# A nanobody against the strand surface of a cupin

The binder, a 112-residue nanobody, covers a patch of β-strands and neighbouring loops on a cupin from Actinomycetes. Every statement about binding here comes from computation rather than experiment, as does every structure.

Target sequence: MSTGSHGDVQLENEHFRVTQWTIEPGGVIPMHRHDFEYVVIPLVTDIMHVRNADGTEIEAALQTGVSYTRPAGSEHEVSNPHSSANIVFVEVEKLA

Starting nanobody: EVQLVESGGGLVQAGGSLRLSCVASGITISNEILAWYRQPPGNERDWVATIAPGIPFYADSVKGRFTVSRDNAKNTLYLQMNSLEPEDTATYYCWDQNDEIWGQGTLVTVSS

The predicted pose of the binder on its target:
Amino acid sequence: MSTGSHGDVQLENEHFRVTQWTIEPGGVIPMHRHDFEYVVIPLVTDIMHVRNADGTEIEAALQTGVSYTRPAGSEHEVSNPHSSANIVFVEVEKLA
Amino acid sequence: EVQLVESGGGLVQAGGSLRLSCVASGITISNEILAWYRQPPGNERDWVATIAPGIPFYADSVKGRFTVSRDNAKNTLYLQMNSLEPEDTATYYCWDQNDEIWGQGTLVTVSS
């Protein structure tokens, strides 16, 4: 039933879509593909599990307020198997 | 060109200690997110520890026994491994999150 994650779109205009994501302990954002280049802005300092479409898996560190970009075409599942706290980050997608 | 070179592996008895080094070139490690992974014989690569500015993270299996650290002056990442167990036998790899670059690995063998 529940994935243990939630996205809340904060803003969307012709240029950007801004979504805040929360992944509860043990939660997952299921496999999804990003059609647009995007910025990730972590709101917590934690470690997030990433499983890429090709099956490779990594543990990605997030640092509060330290933003990074991801290219269009990124396809992955992200989860919170390690932390007892919520993982929270904002994604800013460049639509145009 | 970013390069990561691991060293310090070897044979050690159970209960022993070993320090691994990963020397970086082509990047300055002070603000990088760097990690250690290990691949036990015949198994998939497993995450061990990550160091970022601020706080390190550890896999449950190594908490309290392993410490990741960096020496910015030597541009080197370390993994201090204490209370080693035969299950820690693996090739240890250093990894840079931003560049997605792996080192070549250094073999650690823990004998009982």
């Amino acid at each position: 039933m529940s994935t243990g994650s939630h996205g809340d779109v904060q803003l969307e205009n012709e240029h950007f879509r801004v979504t805040q994501w929360t992944i509860e302990p043990g939660g997952v954002i299921p496999m999804h593909r990003h059609d647009f280049e995007y910025v990730v802005i972590p709101l917590v300092t934690d470690i997030m599990h990433v499983r890429n479409a090709d099956g490779t898996e990594i543990e990605a560190a997030l640092q509060t307020g330290v933003s990074y970009t991801r290219p269009a075409g990124s396809e992955h599942e992200v989860s919170n198997p390690h932390s007892s706290a919520n993982i929270v980050f904002v994604e800013v997608e460049k639509l145009a | 060109e970013v390069q990561l070179v691991e060293s310090g592996g070897g044979l050690v008895q159970a209960g022993g200690s070993l320090r691994l080094s990963c020397v970086a070139s082509g990047i300055t490690i002070s603000n990088e997110i760097l990690a250690w992974y290990r691949q036990p014989p015949g198994n998939e690569r497993d995450w061990v520890a990550t160091i970022a500015p601020g706080i390190p993270f550890y896999a449950d299996s190594v908490k309290g026994r392993f410490t990741v650290s960096r020496d910015n002056a030597k541009n080197t990442l370390y993994l201090q491994m204490n209370s080693l167990e035969p299950e820690d036998t693996a090739t240890y790899y250093c990894w840079d999150q931003n560049d997605e670059i792996w080192g070549q690995g250094t073999l650690v063998t823990v004998s009982s």

Numbering is sequential along each chain, not by an antibody scheme. The target patch includes Thr45 to Ile47 and the strand from Glu57 to Ala61, along with Gln63, Arg70 and His82. Each variant is made from the best design so far, initially the starting nanobody.

## CDR1 and CDR2 over target Ile47 and Ala61

The F57I variant is predicted to bind far less tightly than the starting nanobody. Binder Phe57, in CDR2, rests against target Asp46 and Ile47. With isoleucine there is no reliable pose, perhaps because a branched chain cannot cover them as a flat ring does.

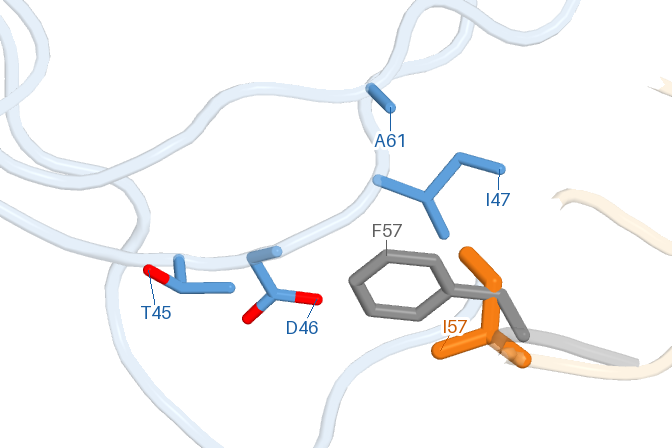
F57I overlaid on the earlier pose near target Asp46 and Ile47, with the old side chain gray, the new one orange and target residues blue. The close-ups each come from a single predicted structure, whose polar contacts are dashed; the text follows the consensus of the predictions, so the two can differ.

With I33R, the binder is a much weaker predicted hit than the start. Ile33 in CDR1 lies against target Ala61, a small nonpolar surface that probably suits a long, charged arginine poorly. The variant has no dependable placement.

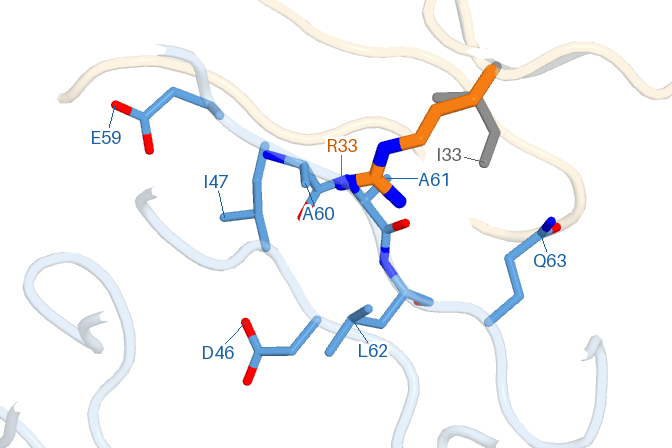
I33R overlaid on the earlier pose, near target Ala61 and Gln63.

In the model, F57K seems to bind far less strongly than the start. A flexible, charged chain replaces the ring over target Ile47, and the pose becomes uncertain even though target Asp46 offers an opposite charge.

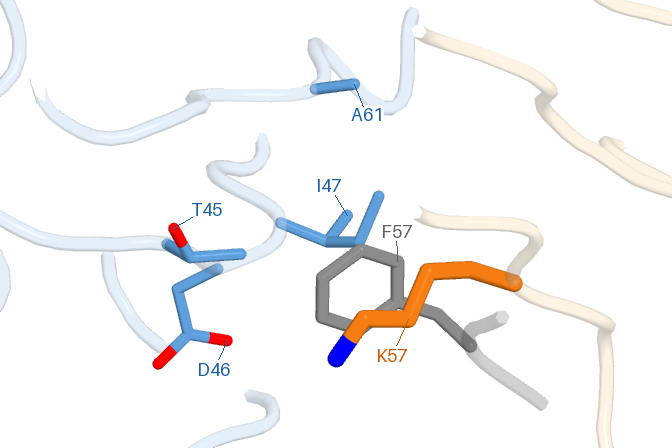
F57K beside target Asp46 and Ile47.

After F57L, the binder is expected to hold on much more loosely than the start. Leucine keeps the site nonpolar but gives no settled pose, suggesting that hydrophobicity alone is insufficient over target Asp46 and Ile47.

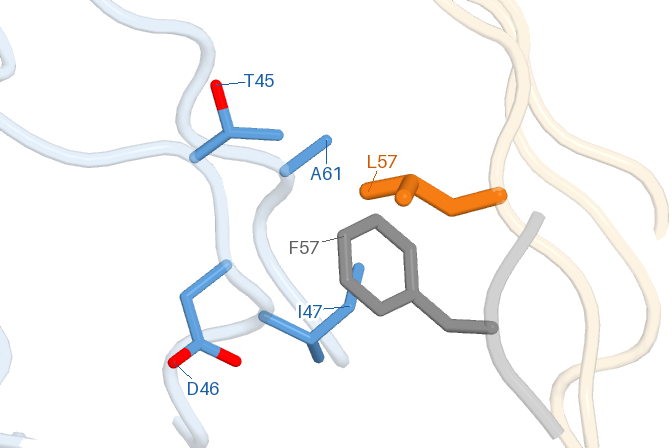
F57L beside target Asp46 and Ile47.

Predicted binding strength for A52S/P53L/F57L is far lower than for the start. Binder Ala52 and Pro53 originally meet target Gln63. The substitutions add a hydroxyl and remove a backbone restraint in CDR2, but F57L alone already unsettles the pose, so their own effects are unknown.

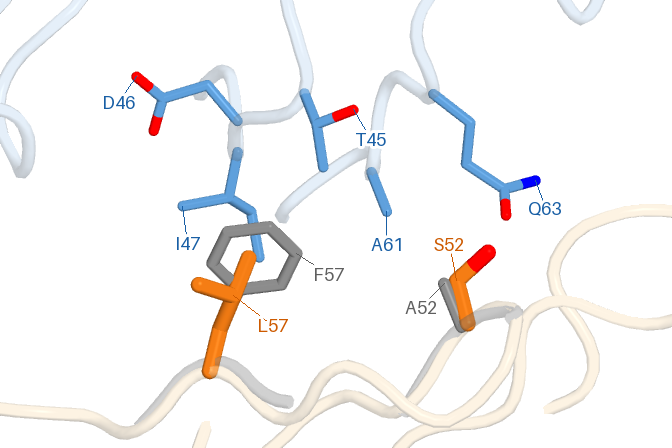
F57L and A52S overlaid on the earlier pose, near target Ile47 and Gln63.

As modelled, E32D/I55A/F57L may well bind far less tightly than the start. Binder Glu32 has no steady target contact, and Ile55 only grazes target Thr45. Shortening both does not restore the pose lost with F57L.

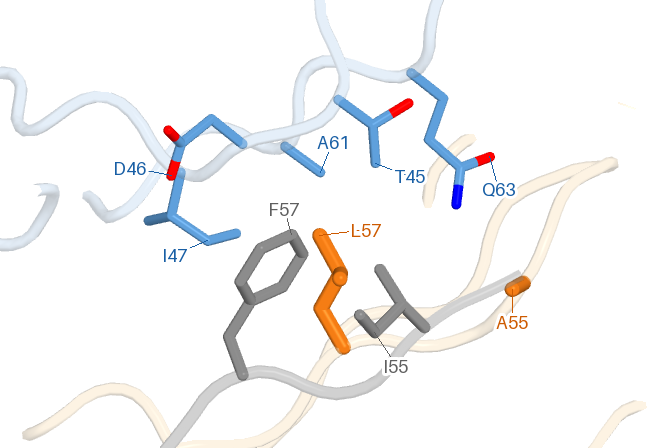
F57L and I55A near target Thr45, Asp46 and Ile47.

The complex with the F57Y variant is predicted to be much looser than the starting one. Tyrosine keeps the ring that covers target Asp46 and Ile47 and adds only a hydroxyl, yet no reliable pose emerges. In this background, even an aromatic replacement is not enough.

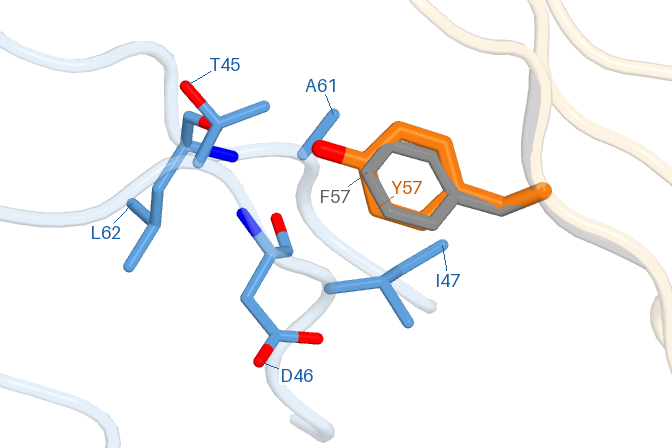
F57Y overlaid on the earlier pose, near target Asp46 and Ile47.

## Loop positions around the rim

With E32R, the binder is a stronger predicted hit than the start and becomes the best design so far. Neither side chain at this CDR1 position steadily touches the target. The charge reversal may suit a target that is acidic overall, but direct contacts do not explain the gain.

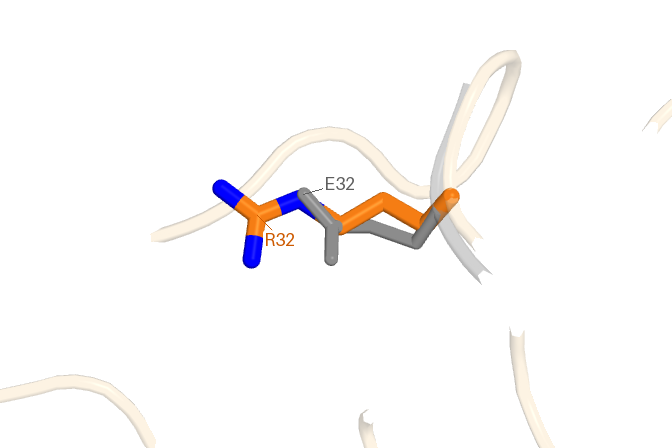
E32R, with no target residue close enough to draw.

N31G seems, by prediction, to bind far less strongly than the best design so far. Asn31 in CDR1 makes no lasting target contact, yet glycine leaves the placement uncertain. Added backbone freedom may disturb the loop.

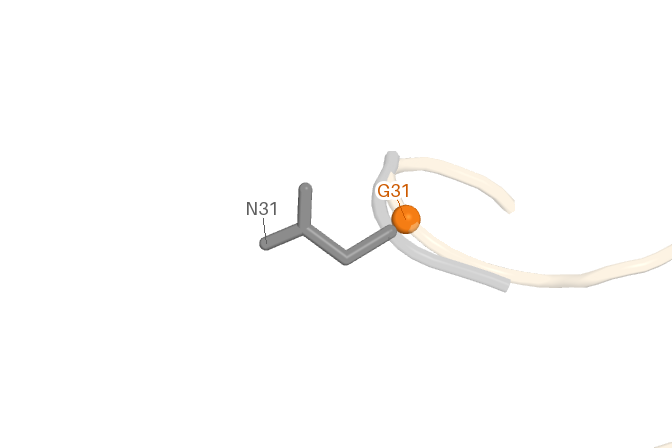
N31G, with no target residue near enough to show.

After P56T, the binder is expected to hold on more tightly than the best design so far, and the substitution is kept. Neither residue at this CDR2 position steadily contacts the target, and binder Ala52 eases away from target Gln63. Removing proline may let the loop settle differently, though the contacts show no clear cause.

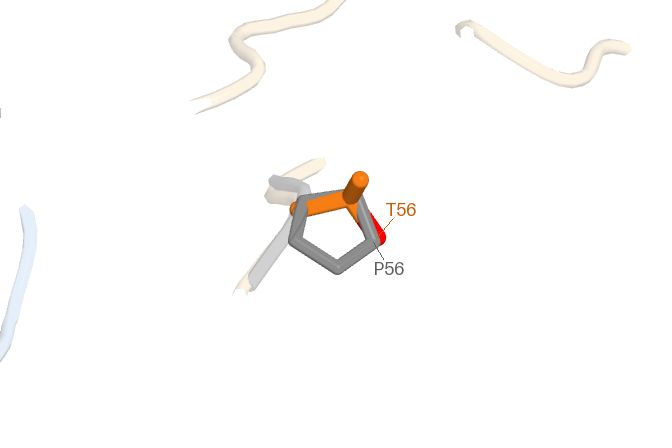
P56T, with no target residue within drawing range.

Computed binding strength for D99T is about level with the best design so far, so Asp99 stays. This CDR3 position has no steady target contact either way. Elsewhere, binder Ile33 gains target Gln63 and binder Glu44 no longer sits near the like charge of target Glu57, without a clear net benefit.

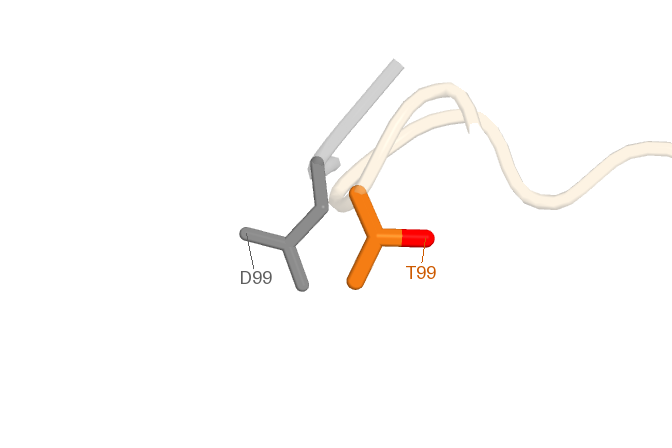
D99T, with no target residue close enough to draw.

## CDR2 and CDR3 across the strands

Taken alone, W95L is predicted to bind far less tightly than the best design so far. Trp95 in CDR3 lies against target Ile58. Leucine gives no dependable pose, plausibly because it lacks the broad surface of the indole.

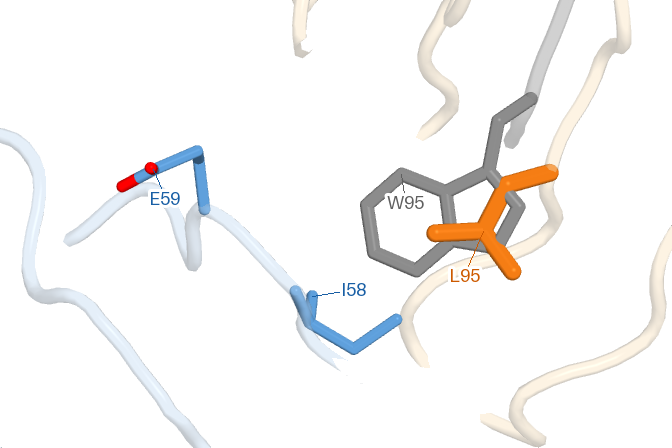
W95L beside target Ile58 and Glu59.

The modelled complex with F57S is much looser than that of the best design so far. Small, polar serine probably cannot replace the ring over target Asp46 and Ile47, and the placement becomes uncertain.

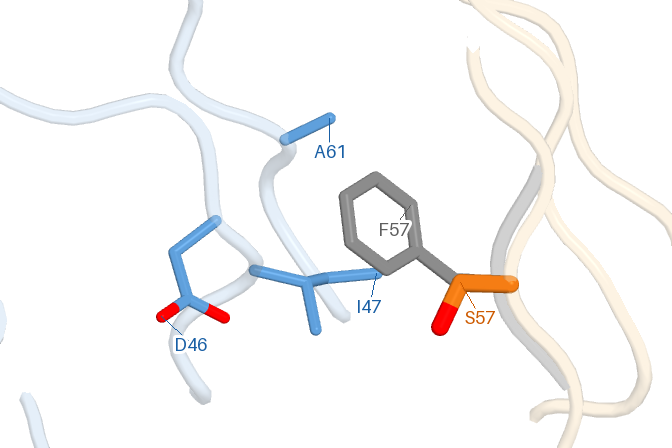
F57S overlaid on the earlier pose, near target Asp46 and Ile47.

With A52L, the binder is a predicted hit comparable to the best design so far, which keeps Ala52. Alanine only brushes target Gln63, whereas leucine sits against target Ala61 and Gln63, and binder Gln97 gains packing on Ala61. However, binder Pro53 loses target Gln63 and binder Glu100 loses its salt bridge to target Arg70, so gains and losses may cancel.

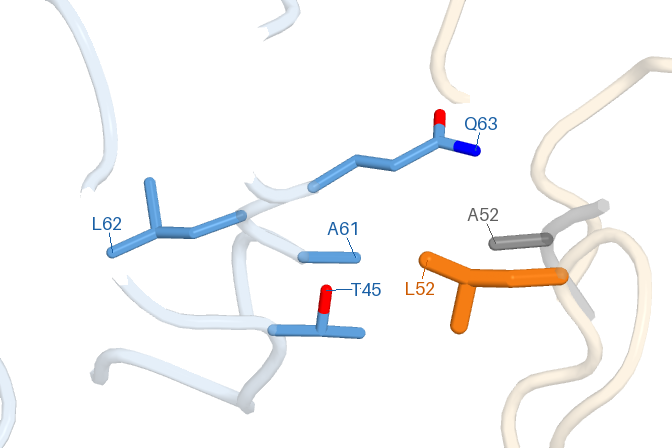
A52L beside target Ala61 and Gln63.

In the model, I55V/F57Y/N98L seems to bind more strongly than the best design so far, and all three substitutions are carried forward. Binder Tyr57 covers target Asp46 and Ile47 just as phenylalanine does. Binder Val55 only skims target Thr45, which Ile55 by now presses against, while Ile33 gains target Gln63. Position 98 in CDR3 has no steady contact before or after.

Since F57Y alone fares badly in the starting nanobody, tyrosine appears to depend on its background, whether its two companions or the earlier E32R and P56T. No single substitution can take the credit.

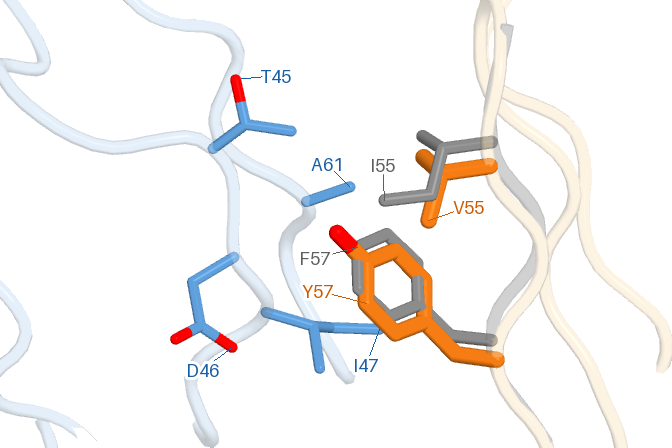
F57Y and I55V near target Thr45, Asp46 and Ile47.

After P53Y/V55N/E100W, the binder is expected to hold on more loosely than the best design so far. Binder Tyr53 still meets target Gln63, and Asn55 grazes target Thr45 and Gln63. Trp100 in CDR3 trades the salt bridge for packing against target Ile58 and Arg70. Binder Ile33 also loses target Gln63, and binder Trp47 loses target His82. The missing charge pair may matter, but its effect is not isolated.

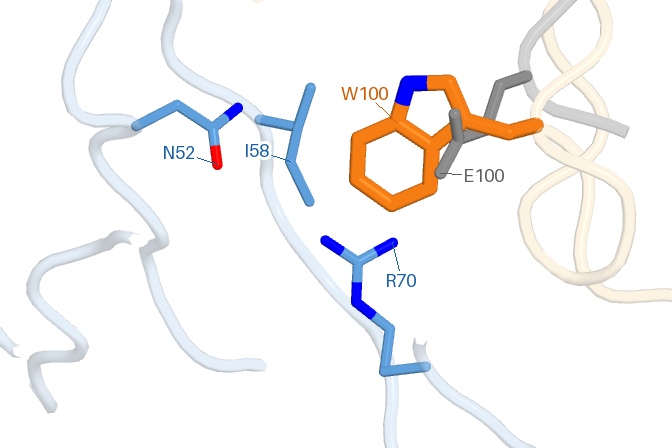
E100W near target Ile58 and Arg70.

Predicted binding strength for P53I/Q97N/E100Y is far lower than for the best design so far, with no reliable pose. Binder Gln97 rests on target Ala60 and hydrogen bonds to the backbone of target Ala61, which the shorter asparagine may not reach. The variant also gives up the proline against target Gln63 and the charge facing target Arg70, so the cause may be shared.

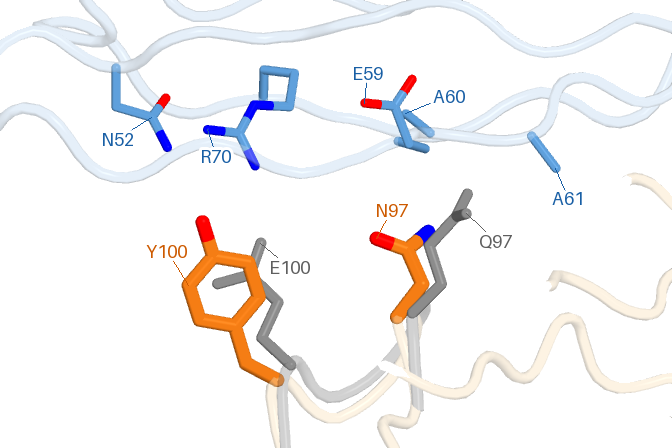
Q97N and E100Y overlaid on the earlier pose, near target Ala60, Ala61 and Arg70.

Taken alone, Y57G is modelled to bind far less tightly than the best design so far. Glycine loses target Asp46 and hardly reaches target Ile47, which also loses contact with binder Trp47. Binder Val55 now leans on target Thr45 and Ile47, but apparently cannot stand in for the ring.

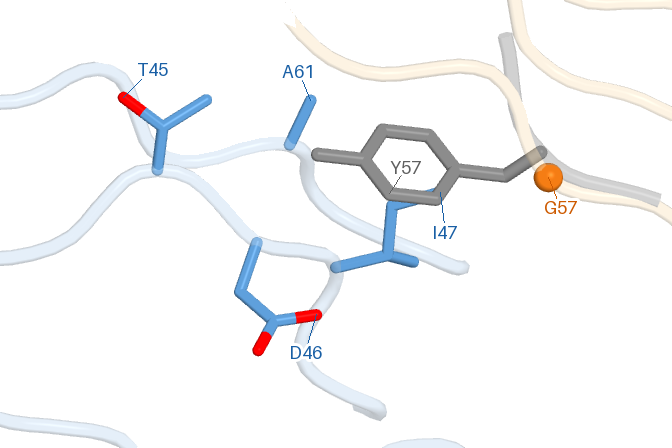
Y57G beside target Asp46 and Ile47.

## The whole interface

The best design overall carries E32R/I55V/P56T/F57Y/N98L. It is predicted to bind far more strongly than the start, with a confidently modelled interface.

Final nanobody: EVQLVESGGGLVQAGGSLRLSCVASGITISNRILAWYRQPPGNERDWVATIAPGVTYYADSVKGRFTVSRDNAKNTLYLQMNSLEPEDTATYYCWDQLDEIWGQGTLVTVSS

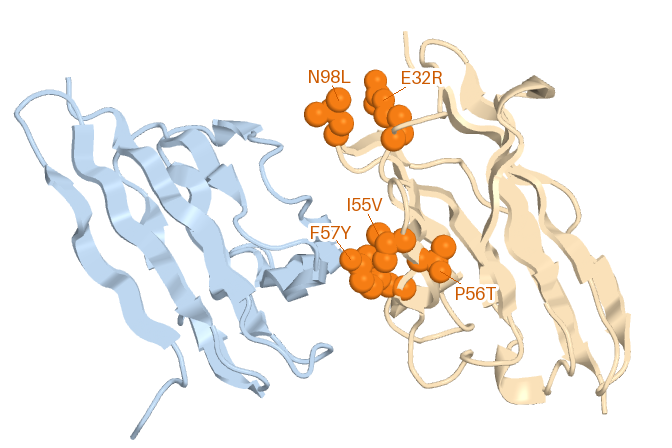
The final complex, with the target pale blue, the binder pale orange and the side chains that differ from the start as orange spheres.

The predictions favor broad aromatic side chains over the target's two isoleucines: binder Trp95 on Ile58, and a ring at binder position 57 on Ile47, supported by binder Trp47 and Thr50. That ring can be phenylalanine or, in the final background, tyrosine. Nonpolar binder Ile33 suits target Ala61 and joins binder Pro53 against target Gln63.

The favored design also keeps hydrogen bonds from binder Tyr37 and Gln97 to the target backbone at Glu59 and Ala61, and the salt bridge from binder Glu100 to target Arg70, although none is tested alone. Outside direct contact, the predictions prefer binder Arg32 and Thr56. They argue against non-aromatic residues at binder position 57, arginine at 33, leucine at 95 and glycine at 31.